Refining a minibinder against a cyanobacterial putative restriction endonuclease

The target was a putative restriction endonuclease domain-containing protein from Cyanophyceae, and the sequence used may represent just one domain of it. Its binding site combined a strand available for backbone pairing with hydrophobic side chains from the surrounding helices and loops. All structures and binding effects described here came from computation, not from experiment.

Target sequence: MSPSDSLEDSQTKMREYIDNQVKLGWLINRKTRQVEIYRQEKPTQVLDSPTQLFGEDILPGFILNLQLVW

Starting minibinder, 87 residues: MKRSLSERLARAARRNPNVSYGYPSVPASRFSSAVRRFVAAVARAARETDEDLVVVPFRAEREGDRVRFVIITNVSADDFFRALAEQ

Here is the predicted structure of the unmutated complex.
Amino acid sequence: MSPSDSLEDSQTKMREYIDNQVKLGWLINRKTRQVEIYRQEKPTQVLDSPTQLFGEDILPGFILNLQLVW
Amino acid sequence: MKRSLSERLARAARRNPNVSYGYPSVPASRFSSAVRRFVAAVARAARETDEDLVVVPFRAEREGDRVRFVIITNVSADDFFRALAEQ
């Protein structure tokens, strides 16, 4: 599976998860350092090179330091 | 319980060798650290296999003093558990 072929598949899967009771999803692209945030009933948000992600209402007080991921 | 969603996620993970499946049940007091350890293991596995994408869908349910969450990711179960053991 190549990175370019899997991006569209992962985006489709993430939308399917959101449609099936997943409330928050992160699609983290380590090559571009972009993060897509998926939420129910909201447009996908794209962040360029963020340093942190927040758990919001699903994971109150949770902060992910993206140095663990890059 | 919402078995059909969990079963659908588990089935998807088994059909795609780059998708691993896990939903630890942990005491609520350990929930944030458990999620961090899980995500760190996914990220480590992705780096070690030259995988560009890390996929982290979240579903969490509180069950009394415990929290159960379901995460599906794009790394294999073998790579995930190896990375988890190395932490």
């Amino acid at each position: 599976m190549s990175p370019s072929d899997s991006l569209e598949d992962s985006q489709t899967k993430m939308r399917e998860y959101i449609d099936n009771q997943v409330k928050l999803g992160w699609l983290i692209n380590r090559k571009t350092r972009q993060v897509e945030i998926y939420r129910q009933e909201k447009p996908t948000q794209v962040l360029d090179s963020p340093t942190q992600l927040f758990g919001e209402d699903i994971l109150p007080g949770f902060i992910l330091n993206l140095q663990l991921v890059w | 319980m919402k078995r059909s969603l969990s079963e659908r996620l588990a089935r998807a993970a088994r059909r795609n060798p780059n998708v691993s499946y896990g939903y630890p049940s942990v005491p609520a007091s350990r929930f944030s650290s458990a999620v961090r350890r899980f995500v760190a293991a996914v990220a480590r596995a992705a780096r070690e296999t030259d995988e560009d994408l890390v996929v982290v869908p979240f579903r969490a349910e509180r069950e009394g003093d415990r929290v159960r969450f379901v995460i599906i990711t794009n790394v294999s179960a073998d790579d995930f558990f190896r990375a988890l053991a190395e932490q």

In the starting design, the binder's third strand lay along the target's strand, with binder V54, V56 and F58 making backbone hydrogen bonds to target I28, W26, L24 and K23. The binder's second helix covered target L59, F62, L64 and V69, while its first helix touched target Q21. Each step mutated the current lead, meaning the best design so far, and was judged against it.

Step 1 introduced V55->T, and this binder was a weaker predicted hit than the current lead. V55, in the third strand, had only grazed target S10, M14, W26 and L27, yet with threonine the binder could not be placed reliably. Threonine has nearly the shape of valine but swaps a methyl group for a hydroxyl, which may have been poorly suited to these mostly nonpolar neighbours.

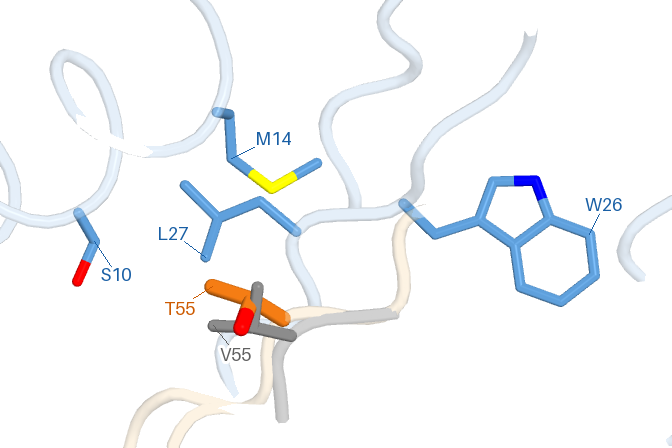
Binder V55->T beside target S10, M14, W26 and L27, with the old side chain in gray, the new one in orange and target residues in blue. In every panel, a dashed line is a polar contact in that particular model; only those that persist from model to model count as bonds in the text.

Step 2 tested R47->E, and the computed verdict was detrimental. R47, in the second helix, had rested against target R30 despite their shared positive charge, and had hydrogen bonded to the backbone of target L68 and V69. The variant had no dependable binding geometry. Glutamate removes the repulsion but cannot donate hydrogen bonds to backbone carbonyls, so those bonds probably mattered more than the charge mismatch.

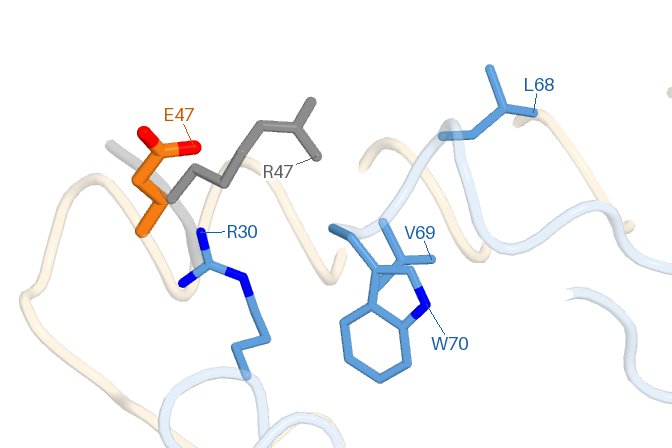
Binder R47->E with target R30, L68, V69 and W70.

Carrying S32->W in step 3, the binder was impaired in predicted binding relative to the current lead. The small serine in the second helix had just brushed target F62. Tryptophan offers much more hydrophobic surface, but no well-defined complex emerged, perhaps because the ring was too large for this edge of the interface.

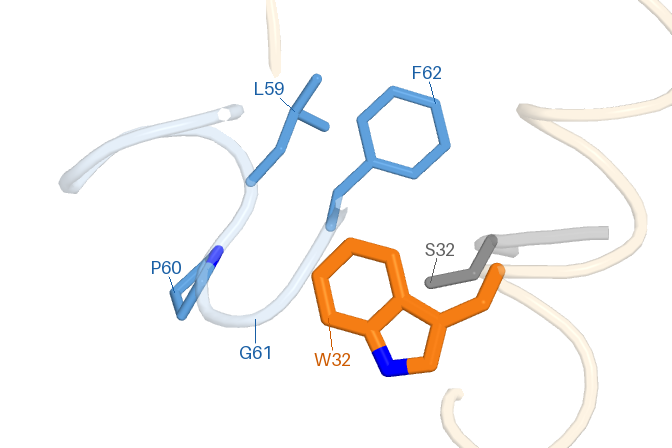
Binder S32->W near target L59, P60, G61 and F62.

In the N18->M variant of step 4, modelled recognition of the target was poorer. N18 sat in a binder loop without any persistent target contact, and the variant's placement was uncertain. The contacts did not explain this loss.

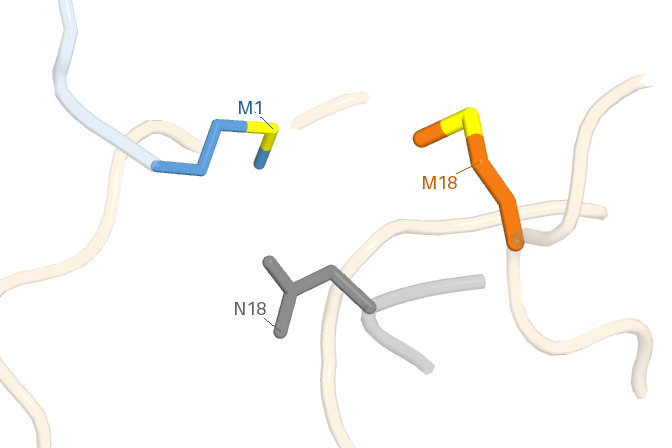
Binder N18->M, overlaid on the earlier design's pose, with target M1.

Step 5 combined A43->W and V54->Y, and the modelled complex was likely looser than with the current lead. A43 in the second helix had packed against target V69, while V54 had paired with the backbone of target I28 and leaned on target R30. No trustworthy arrangement was found with both aromatic rings present. Crowding was a plausible cause, although neither mutation could be blamed individually.

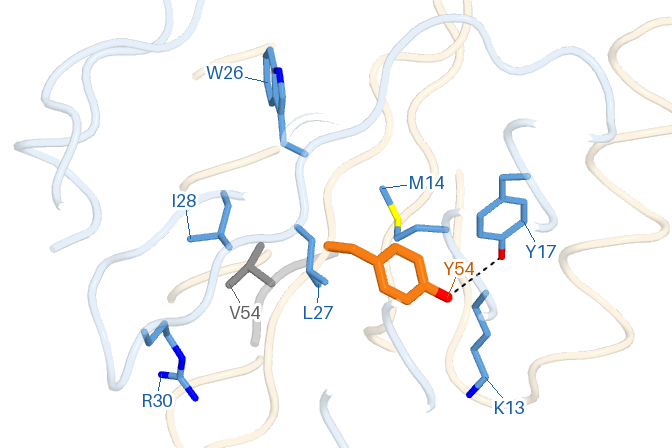
Binder V54->Y with target residues including W26, L27, I28 and R30.

Step 6 paired A12->L with V56->I, and one would expect this variant to bind the target far more tightly than the current lead. In the first helix, A12 had made no lasting contact, whereas leucine reached target N20. In the third strand, isoleucine kept valine's backbone pairing and packing with target W26, adding a carbon while preserving the branched shape that suits strands. Elsewhere, binder R15 gained a salt bridge to target E16, and binder A40 and V54 settled against target L68 and V69, respectively. This step alone could not divide the credit, and both mutations were carried forward.

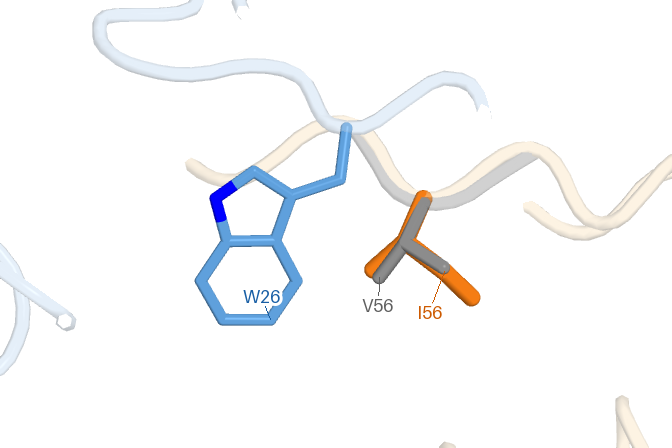
Binder V56->I beside target W26.

With F31->K in step 7, the binder was a far weaker predicted hit than the current lead. F31 in the second helix had rested on target L59, and the lysine variant could not be positioned with confidence. Putting a charge against this hydrophobic patch probably cost both packing and the water that lysine prefers around its tip.

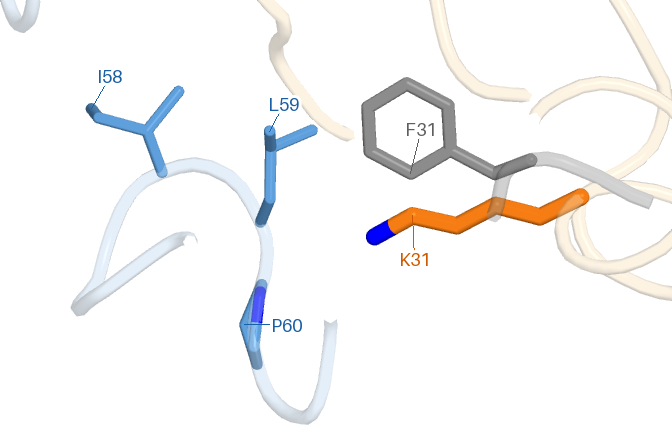
Binder F31->K, overlaid on the earlier design's pose, with target I58, L59 and P60.

Step 8 examined R36->F, which was computed to be detrimental. This second-helix arginine had packed against target F62 and hydrogen bonded to the backbone of target I63. Phenylalanine kept the F62 contact and reached target L68, but could not supply the hydrogen bond. Binder R47 also lost its bond to the backbone of target V69, and binder L9 and V54 lost packing. The extra hydrophobic contact apparently did not repay these losses.

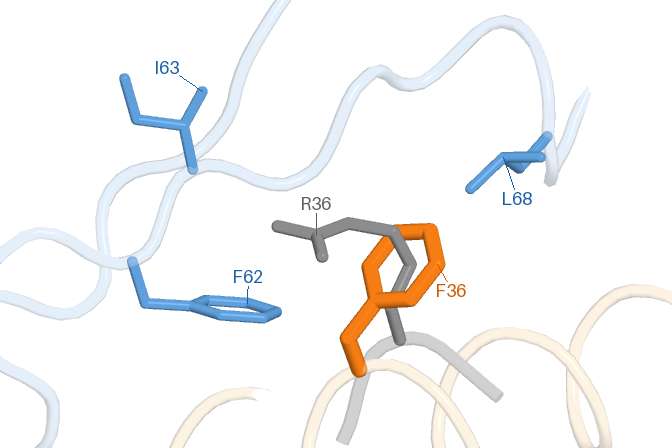
Binder R36->F with target F62, I63 and L68.

Carrying D50->T in step 9, the binder was predicted to be impaired in binding. The loop aspartate had held no stable target contact, and threonine only skimmed target R30. Contacts shifted along the second helix, where binder F31 and F38 gained packing, but V35 lost target L59 and R36 lost target F62 and I63. The cost may therefore have been indirect.

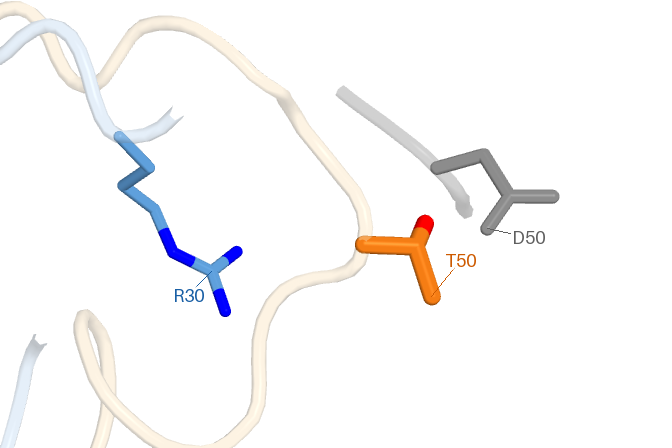
Binder D50->T near target R30.

In the P57->A variant of step 10, predicted recognition of the target was better. Alanine retained proline's packing against target M14 and V22 but gave up target Y17. Proline restricts the backbone and lacks an amide hydrogen, so replacing it may have relaxed the third strand. Binder N16 and N18 gained hydrogen bonds to target D5, and N18 also bonded to the backbone of target P3, although the binder's R15 salt bridge and R36 contacts disappeared. P57->A joined A12->L and V56->I in the current lead.

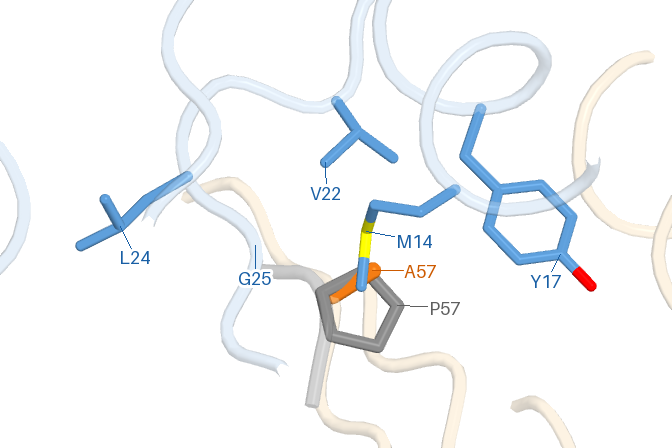
Binder P57->A with target M14, Y17, V22, L24 and G25.

Step 11 made R8->L, and the computed complex was likely looser than with the current lead. R8 in the first helix had hydrogen bonded to target N20, whereas leucine could only lie against it. Some contacts appeared elsewhere, including a salt bridge from binder D50 to target R30, but binder L9, N16 and N18 lost contacts with target V22, K13 and P3, respectively. The target's amide seemed better served by a polar partner at this position.

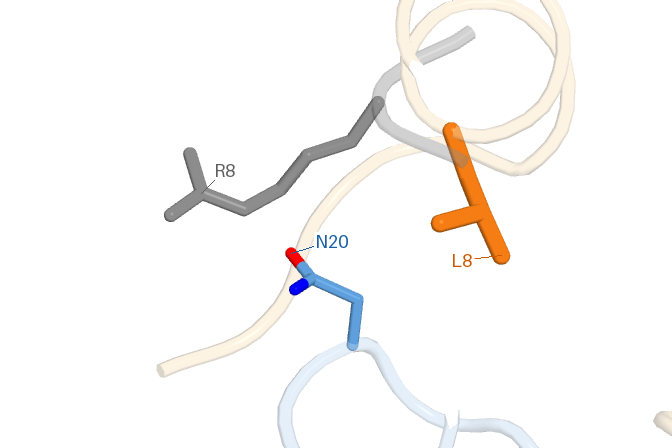
Binder R8->L beside target N20.

Step 12 tried N16->L, a variant one would expect to bind more weakly than the current lead. The loop asparagine had hydrogen bonded to target D5 while touching target K13. Leucine packed against target K13 and Y17 but could not bond to D5. Binder N18 and E51 also lost their hydrogen bonds to target P3, D5 and S4, suggesting that N16 supported a polar network around the target's N-terminus.

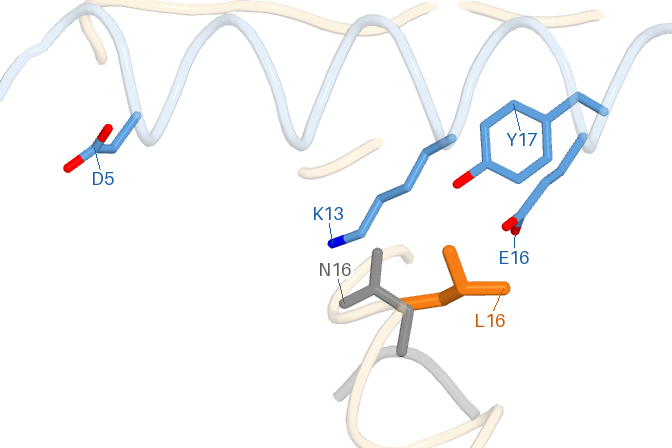
Binder N16->L with target D5, K13, E16 and Y17.

The binder with F69->W, in step 13, was a weaker predicted hit than the current lead. F69 in the fourth strand had touched target L59, but tryptophan made no consistent target contact. Binder F38 also lost target L59, and binder N18 lost its hydrogen bonds. The larger ring may have disturbed the way the binder's own side chains fitted together around that leucine.

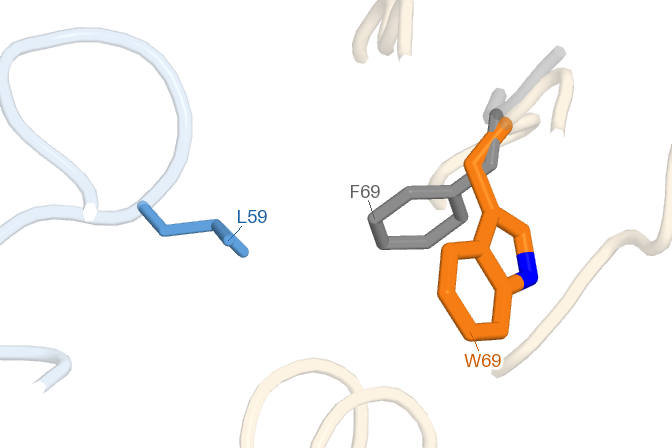
Binder F69->W near target L59.

Step 14 combined N16->Q and A46->Y, and the computed verdict was strongly detrimental. Glutamine stayed against target K13 but hydrogen bonded to target Y17 instead of D5. In the second helix, A46 had touched target V69 and bonded through its backbone to target R30. Tyrosine spread over target I28, R30 and V69 without that bond. Hydrogen bonds from binder N18 to target D5 and from binder R47 to target L68 vanished too. Broader packing apparently failed to offset the lost polar contacts, though either mutation or both could have been responsible.

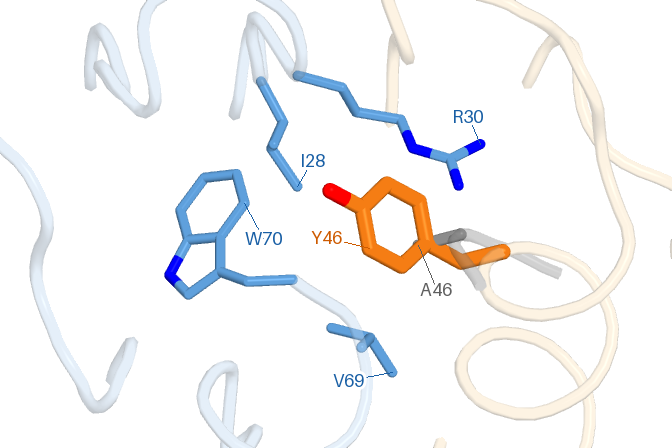
Binder A46->Y with target I28, R30, V69 and W70.

Carrying the reversion L12->A in step 15, the binder was impaired in modelled binding relative to the current lead. L12 had by now been nestled among target E16, Y17 and N20, and alanine held none of them steadily. Binder L9, N16 and N18 also lost contacts, while R47 and D50 gained some. This step isolated position 12 and supported a contribution from leucine, probably through its longer reach, while leaving the separate value of V56->I unknown.

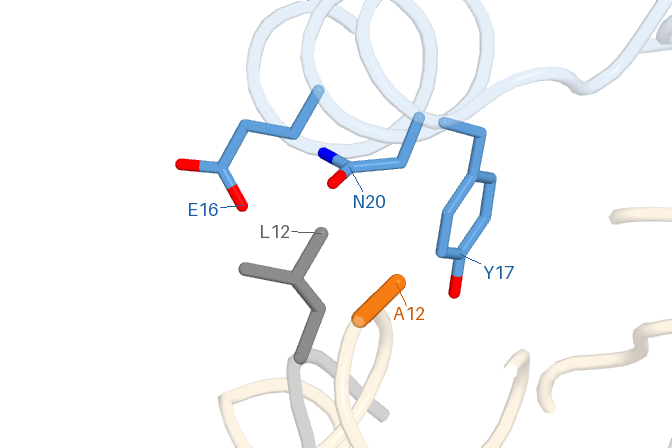
Binder L12->A with target E16, Y17 and N20.

In the F58->L variant of step 16, predicted recognition of the target was far better. Leucine preserved the third strand's backbone bonds to target K23 and L24 and its packing against target L24, W26 and L59, giving up only target I58. Binder P17 gained contact with target S2 and binder V39 with target I63, while binder V54 lost target R30. The smaller side chain may have let the two proteins seat more comfortably, but these modest changes did not fully explain so large a gain. The mutation was carried forward.

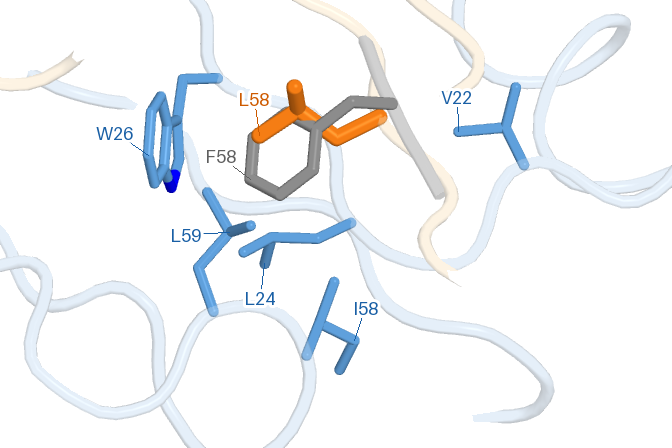
Binder F58->L with target V22, L24, W26, I58 and L59.

Step 17 introduced N16->H, and the predicted complex was likely looser than with the current lead. Histidine packed against target K13 and Y17 and hydrogen bonded to target E16, but the bond to target D5 was gone, as was the contact between binder P17 and target S2. Like leucine and glutamine, it engaged Y17 and let go of D5, which suggested that asparagine's short amide had the geometry this loop needed.

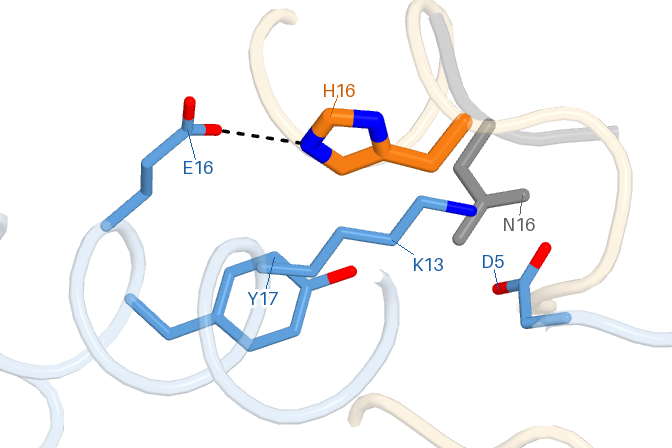
Binder N16->H with target D5, K13, E16 and Y17.

The best design overall was the one from step 16, carrying A12->L, V56->I, P57->A and F58->L. It was predicted to bind far better than the starting design, and its interface was modelled with confidence.

Final sequence: MKRSLSERLARLARRNPNVSYGYPSVPASRFSSAVRRFVAAVARAARETDEDLVVIALRAEREGDRVRFVIITNVSADDFFRALAEQ

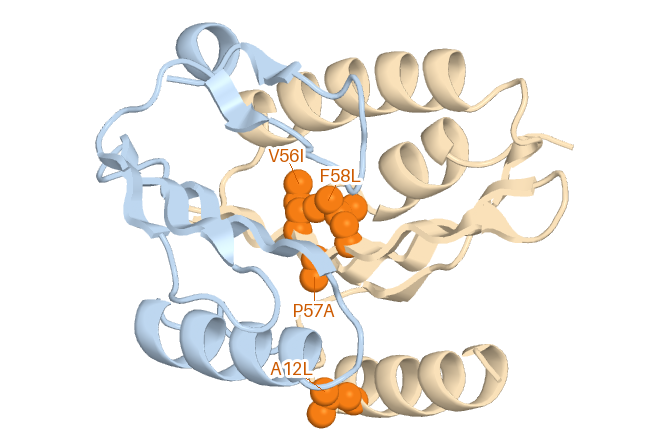
The whole final complex, with the target in pale blue, the binder in pale orange and the side chains that differ from the start as orange spheres.

For this target, the predictions favored a binder strand at positions 54 to 58 that paired with the backbone of target I28, W26, L24 and K23 and carried small to medium nonpolar side chains. The preferred design had valine at 54 and 55, isoleucine at 56, alanine rather than proline at 57, and leucine rather than phenylalanine at 58. On one flank, the predictions favored phenylalanine at binder 31 and 69 near target L59 and P60, with binder V35, F38, V39 and V42 covering target F62 and binder R47 bonding to the backbone of target L68. On the other, they favored leucine at binder 12 against target E16, Y17 and N20, arginine at 8 to hydrogen bond with target N20, and asparagines at 16 and 18 to hold target D5.

The predictions argued against polar or charged replacements at binder 31 and 55, charge reversal at 47, and trading hydrogen bonds for hydrophobic contact at 8, 16 or 36. They also discouraged added bulk, since every variant that introduced tryptophan or tyrosine, alone or with another mutation, was expected to bind less well.